Side-chain swaps in a minibinder against adenylate kinase

The target is adenylate kinase from Bacteroidota: MLNIVLFGPPGSGKGTQAKFLEQKYQTPQISTGDLFRYNLKNETDLGKKVRAYMDKGSLVPDEITTQMLSDELDKGKSPNGYIFDGYPRTTSQAVALDKILAEKFNEEVTVTVALVVDDEVLVQRLLERGKTSGRSDDVNEEVIRHRITEYYTKTAKVAKHYKAQGKWVEINGVGDIDEITEKLIAVINEAMIKED

The starting minibinder is: QKKEEFLVAVFYEQKSTLMFALRLVAEGKLTEEQLKDIIKGYIFEAAPDEELRKEVEKNPDKYVDILLPYIKKAYAQ

Folding the sequences together gives this model.
């Protein structure tokens, strides 16, 4: 199984790269957004809990998101593995992912790949997106910088977990999309060989 | 109601940033209109398919009005 975790700050192009990798490796993408939508749409017990937390204005506990992931993986083992996007976001979730893969599949995370982009490039990309689209989704530089700082702060903790396992790889996310994809593929293929 | 489940992803994933933006509004550093524009962008990004993306683009205030009370409730705590 090929089990990839993707990281990237807002504006990094992570979503574009995830689509290319899903097609290349035939590894279904698992995202937290899809887990929430499925459980809410189908009115599962977990979806009802999430709605109750939101109604209170409370955070959803990590264990709820982790159980949604566990239930999704119980639907059937993908023969090629998975791409995880938006999970894990905490060290607790990273430990839980490792345990879930080991217990359900006798597998592990193969590699974690982080797109690295200079903060000033991200700020410029996000501000330019707001101007050209007519959408004002990132109109305030302070808010943009807060998003970027929060991403790196949370990711640093998760990175420590996977660095200790020798599974953390960084790729320059600035440049031609196809060249970035080729670097991603090279890193993933190298990790597949070394997993043995 | 069922069409609003992607807004839960926005709330969960963007809560910290939206709390920070609300603080900037309270401090007079960001307008309420600018906050709504930020929320519109997150809602558009979170739309799971082209049909819902077009709906959000056509009627963005509808989805902001659904999500904003939850964000404000979280801020008040």
């Amino acid at each position: 199984m090929l089990n990839i975790v993707l990281f990237g700050p807002p504006g990094s192009g992570k979503g574009t790269q995830a689509k290319f990798l899903e097609q290349k490796y035939q590894t279904p993408q698992i995202s937290t957004g899809d887990l929430f939508r499925y459980n809410l749409k189908n009115e599962t017990d977990l979806g009802k809990k999430v709605r109750a937390y939101m109604d209170k204005g409370s955070l959803v506990p990590d264990e709820i998101t982790t159980q949604m992931l566990s239930d999704e993986l119980d639907k059937g083992k993908s023969p090629n593995g998975y791409i995880f996007d938006g999970y894990p976001r905490t060290t607790s979730q990273a430990v839980a992912l490792d345990k879930i893969l080991a217990e359900k599949f006798n597998e592990e995370v193969t590699v974690t790949v982080a797109l690295v982009v200079d903060d000033e490039v991200l700020v410029q990309r996000l501000l330019e997106r707001g101007k050209t689209s007519g959408r004002s989704d990132d109109v305030n530089e302070e808010v943009i910088r807060h998003r970027i700082t929060e991403y790196y702060t949370k990711t640093a903790k998760v990175a420590k977990h996977y660095k200790a396992q020798g599974k953390w790889v960084e790729i320059n996310g600035v440049g031609d999309i196809d060249e970035i994809t080729e670097k991603l593929i090279a890193v993933i293929n190298e990790a597949m060989i070394k997993e043995d | 109601q069922k069409k609003e489940e992607f807004l839960v992803a926005v709330f969960y994933e963007q809560k910290s940033t939206l709390m920070f933006a609300l603080r900037l509004v309270a401090e007079g550093k960001l307008t309420e209109e600018q906050l709504k524009d930020i929320i519109k962008g997150y809602i558009f990004e979170a739309a799971p398919d082209e049909e819902l993306r077009k709906e959000v683009e056509k009627n963005p205030d509808k989805y902001v009005d659904i999500l904003l009370p939850y964000i404000k409730k979280a801020y008040a705590q």

All structures and binding effects here are computed estimates that experiments would have to confirm.

I38->Y/F44->Q would impair the binder's recognition of the target. True?

Prediction: True, recognition is impaired, so the starting sequence remains the working design. On binder helix 2, Y38 touches target V139 and V143 as isoleucine does, but Q44 gives up phenylalanine's packing against target R135. Binder E13 also loses its hydrogen bond to target T32. Either loss could contribute.

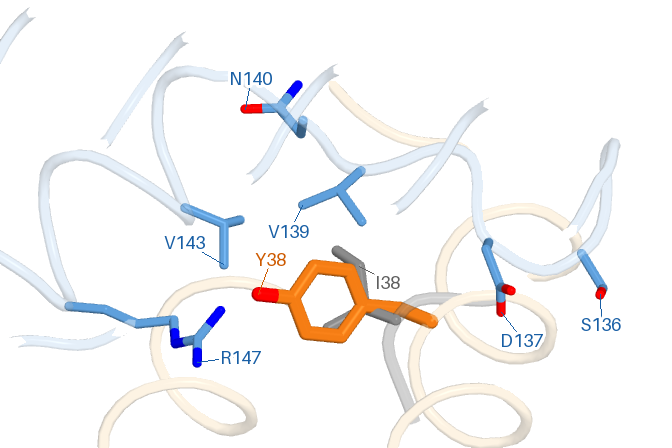
I38->Y near target V139 and V143, with the old side chain gray, the new one orange and target residues blue. These views use one predicted model apiece and draw its polar contacts as dashes; some don't hold up in repeat predictions, and the text doesn't count them.

Does F11->Y/T17->A help, hurt or make no difference?

Prediction: It helps, and both helix 1 swaps join the working design. Y11 keeps a ring against target M54 and adds a hydrogen bond to the backbone of target S58, plausibly a benefit of its hydroxyl. A17 rests against target R147 as threonine does.

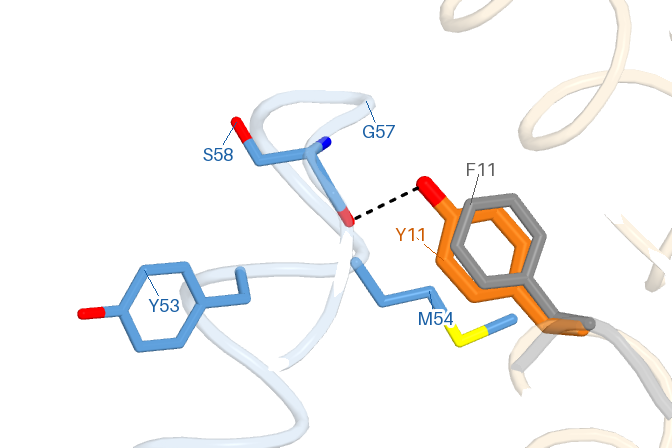
F11->Y beside target M54, G57 and S58.

Is K15->Y/Y42->R/E45->P likely to make the binder stickier?

Prediction: No, likely far less sticky. P45 forfeits a salt bridge to target R129 and may distort helix 2. R42 leaves target D137 and R147 for G130, K131 and N140. Y15 keeps target L59 but loses the backbone hydrogen bond to G57. The whole binder shifts, making blame hard to assign.

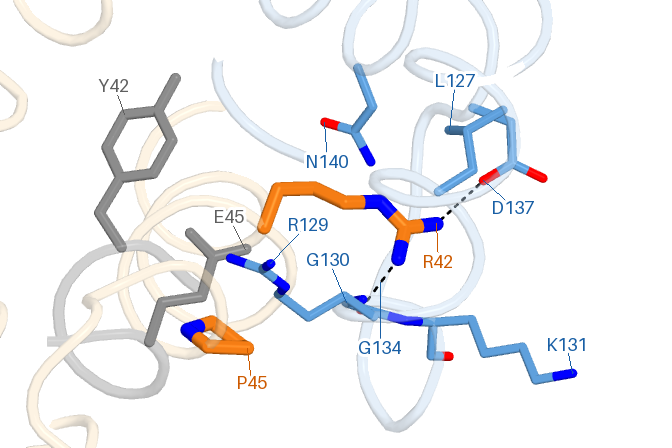
Y42->R/E45->P near target R129, G130 and K131, with the old binder overlaid on the new pose.

Where does Y12->E/A17->T/Y42->F land relative to the working design?

Prediction: On par, and it is not adopted. E12 still lies against target F36 and V60, trading a hydrogen bond to T65 for one to the V60 backbone, which may compensate. Binder T17 and F42 both preserve contact with target R147.

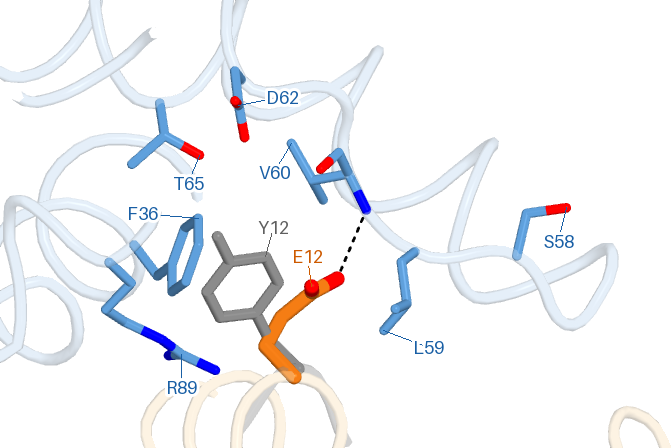
Y12->E among target F36, V60 and T65.

Would E13->H/D37->H/I38->K be worth keeping for binding?

Prediction: No, binding declines. H13 retains the hydrogen bond to target T32, H37 meets target S133, and K38 moves from target D137 to N140. These contacts offer no clear cause, though removing two acids and adding lysine may suit this arginine-rich site poorly.

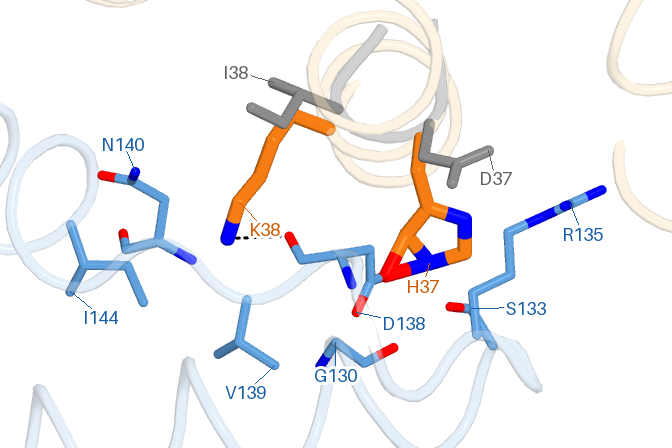
D37->H/I38->K near target S133 and N140.

Could you say whether A17->Y/E45->I/A46->E is favourable for binding?

Prediction: No, it is strongly unfavourable. I45 cannot form glutamate's salt bridge to target R129, and E46 only grazes target R37. The bulky Y17 reaches target E150, while neighbouring binder S16 loses its hydrogen bond to target H146. Losing the R129 bridge again accompanies a large drop, suggesting that it matters.

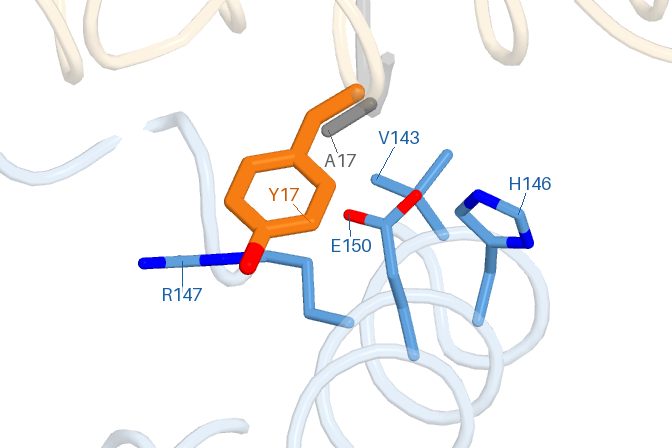
A17->Y beside target H146, R147 and E150.

Y12->W/G41->L would impair recognition of the target. True?

Prediction: True, recognition suffers. W12 keeps target F36 and V60 and reaches R89, but loses tyrosine's hydrogen bond to T65. L41 adds packing against target R129 and G130. The extra bulk may fit poorly or fail to repay the lost bond.

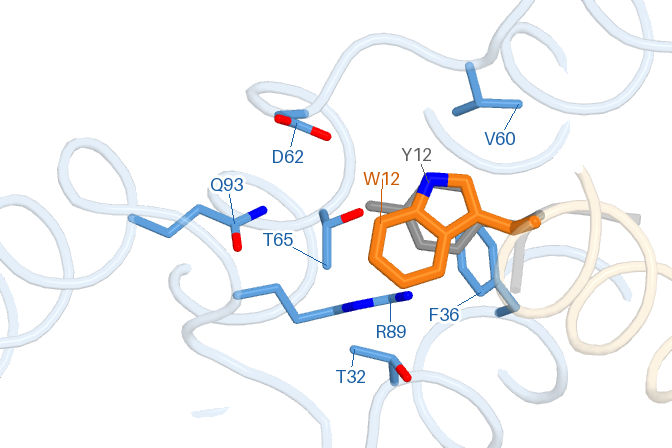
Y12->W among target F36, V60, T65 and R89.

How does F6->L/E13->D/A17->G rate: helpful, harmful or neutral?

Prediction: Very harmful. L6 lets go of target R37, and G17 only brushes target R147. D13 exchanges a hydrogen bond to target T32 for a salt bridge to R89. Besides the lost packing, glycine and aspartate may destabilize helix 1.

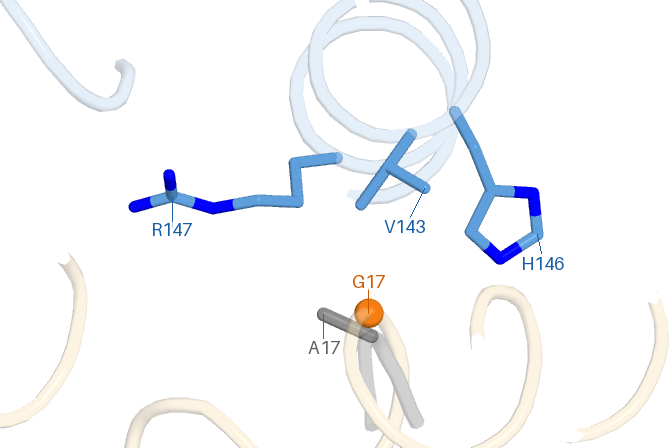
A17->G near target V143, H146 and R147.

Is E5->A/K15->Y/P48->D likely to make the binder stickier?

Prediction: Yes, likely stickier, and all three swaps enter the working design. In a binder loop, D48 replaces proline's packing against target R37 with a salt bridge, which may outweigh repulsion from target D34. A5 keeps target R37 and L40 but loses K41. Y15 stays against target L59, and its presence here suggests that it does not alone explain the earlier drop with R42 and P45.

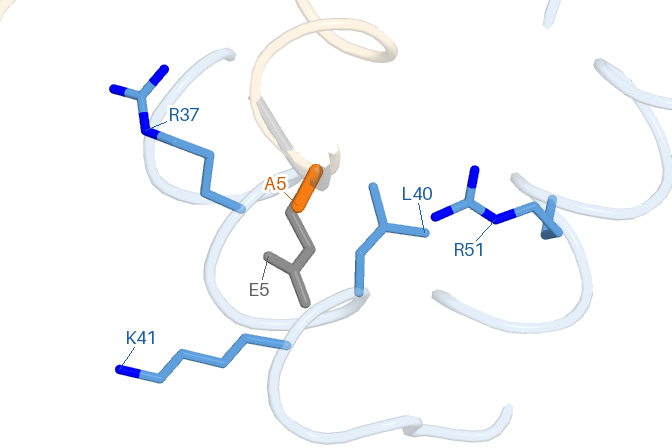
E5->A near target R37, L40 and K41.

Where does F20->Q/L24->Y land relative to the working design?

Prediction: Below it. The F20 ring on helix 1 lies across target E142, V143 and H146, whereas neither Q20 nor Y24 holds a lasting contact. Uncovering that target helix probably accounts for some of the decline.

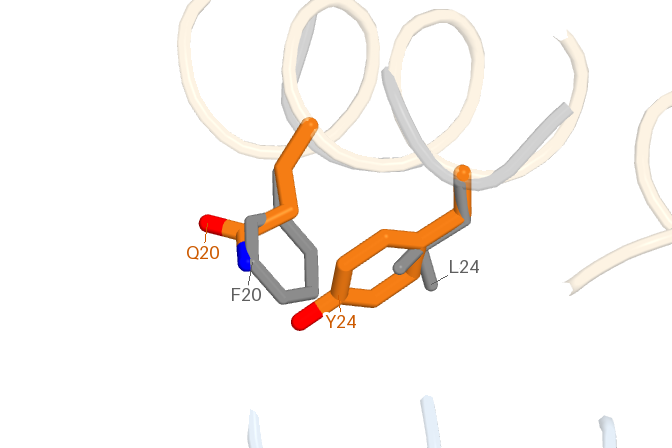
F20->Q/L24->Y, with the old binder overlaid on the new pose and no target residue near enough to draw.

Would A17->N/I38->Q be worth keeping for binding?

Prediction: Not especially; binding barely changes, and the working design stands. N17 gains a hydrogen bond to target H146 and Q38 settles against target V143, but binder Q14 loses its hydrogen bond to target R147. The changes may cancel.

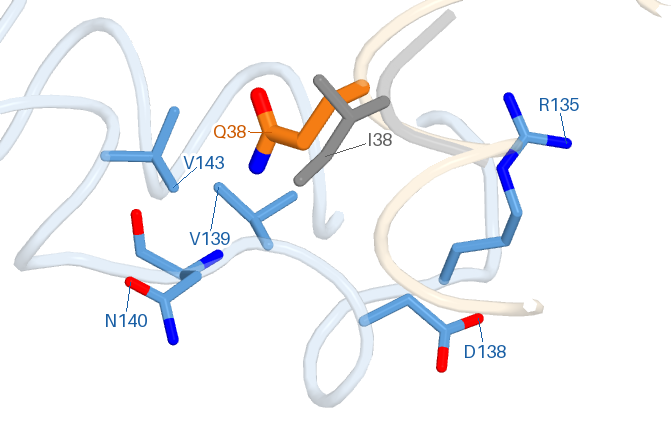
I38->Q near target V139, N140 and V143.

Is A9->E/F20->H/Y70->K a favourable change for binding?

Prediction: No, unfavourable. E9 presses against target G33 and F36, and K70 on helix 4 forms a salt bridge to target D55. H20 hydrogen-bonds to target E150 but abandons the patch phenylalanine covers, and the binder shifts. The new polar contacts seem insufficient to replace that packing.

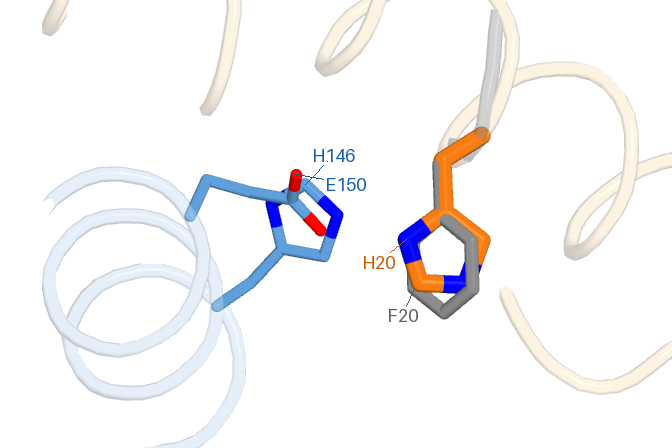
F20->H beside target H146 and E150, with the old binder overlaid on the new pose.

V8->A/Q14->D would impair recognition of the target. True?

Prediction: Not true; recognition improves, and the working design takes both swaps. D14 turns a hydrogen bond with target R147 into a salt bridge. A8 keeps target L40 and M54 and adds F36, perhaps because a smaller side chain lets helix 1 sit closer. Either swap could supply the gain.

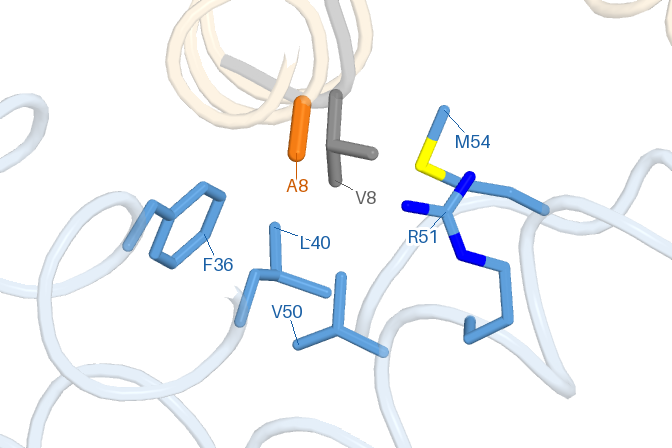
V8->A among target F36, L40 and M54.

Does Y12->T/K73->D/A74->T help, hurt or make no difference?

Prediction: It hurts greatly. The variant cannot be placed reliably on the target, so its contacts are unknown. In the working design, Y12 hydrogen-bonds to target D62, T65 and Q93, a reach threonine probably lacks. On helix 4, K73 bonds to the target D55 backbone and A74 sits against target G57, so those swaps could also contribute.

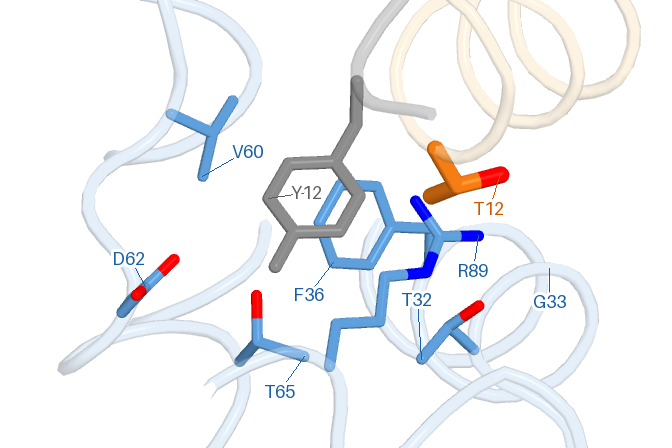
Y12->T with target F36, V60, D62 and T65.

Is A9->F/Y11->F/Y15->R likely to make the binder stickier?

Prediction: No, likely less sticky. F11 still touches target M54 and R15 target L59, but the tyrosines' hydrogen bonds to the target backbone at S58 and G57 disappear. F9 spreads onto target T32 and G33 and may crowd binder Y12, which loses its bond to target T65.

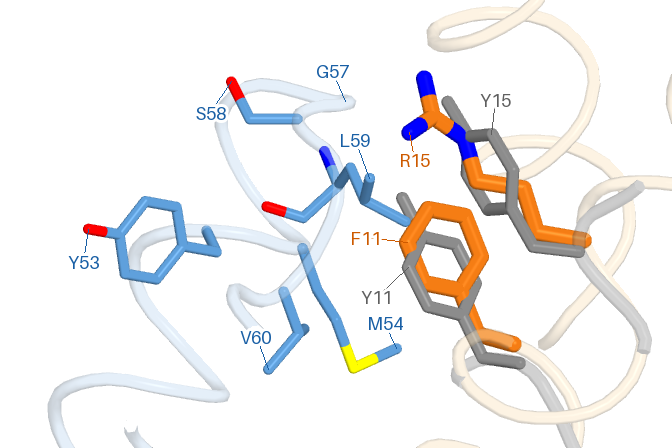
Y11->F/Y15->R near target M54, G57, S58 and L59.

Where does D14->Q/S16->R land relative to the working design?

Prediction: On par, and neither swap is kept. Q14 reduces the salt bridge with target R147 to a hydrogen bond. R16 loses serine's bond to target H146 and approaches the like-charged target K154. These contacts do not explain the steady outcome, but it cautions against crediting D14 alone for the earlier gain.

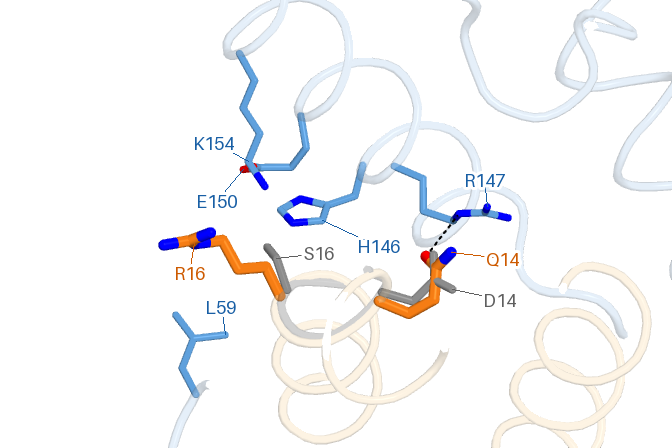
D14->Q/S16->R near target H146, R147 and K154.

The best design carries E5->A/V8->A/F11->Y/Q14->D/K15->Y/T17->A/P48->D. It has a confidently modelled interface and is predicted to bind far better than the start: QKKEAFLAAVYYEDYSALMFALRLVAEGKLTEEQLKDIIKGYIFEAADDEELRKEVEKNPDKYVDILLPYIKKAYAQ

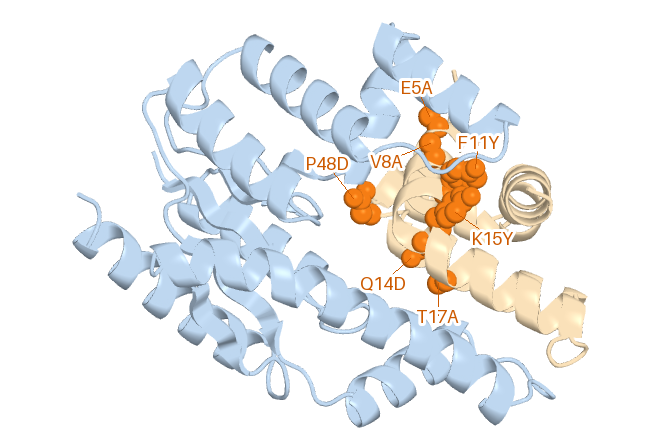
The final complex, with the target pale blue, the binder pale orange and side chains changed from the start shown as orange spheres.

The predictions favour a binder whose helix 1 carries most of the interface. Tyrosines at 11 and 15 suit the target's G57 to V60 loop, and phenylalanine at 20 covers target E142, V143 and H146. Tyrosine at 12 combines packing with hydrogen bonds, although one variant tolerates glutamate there. Alanine suits 8, 9 and 17, with threonine or asparagine also tolerated at 17. Acids at binder 14, 45 and 48 pair with target R147, R129 and R37, though the charge at 14 appears dispensable.

The predictions disfavour variants that remove binder F20 or E45, enlarge position 9, put tryptophan or threonine at 12, or put glycine or tyrosine at 17. Because every variant combines swaps, these preferences for single positions remain inferences.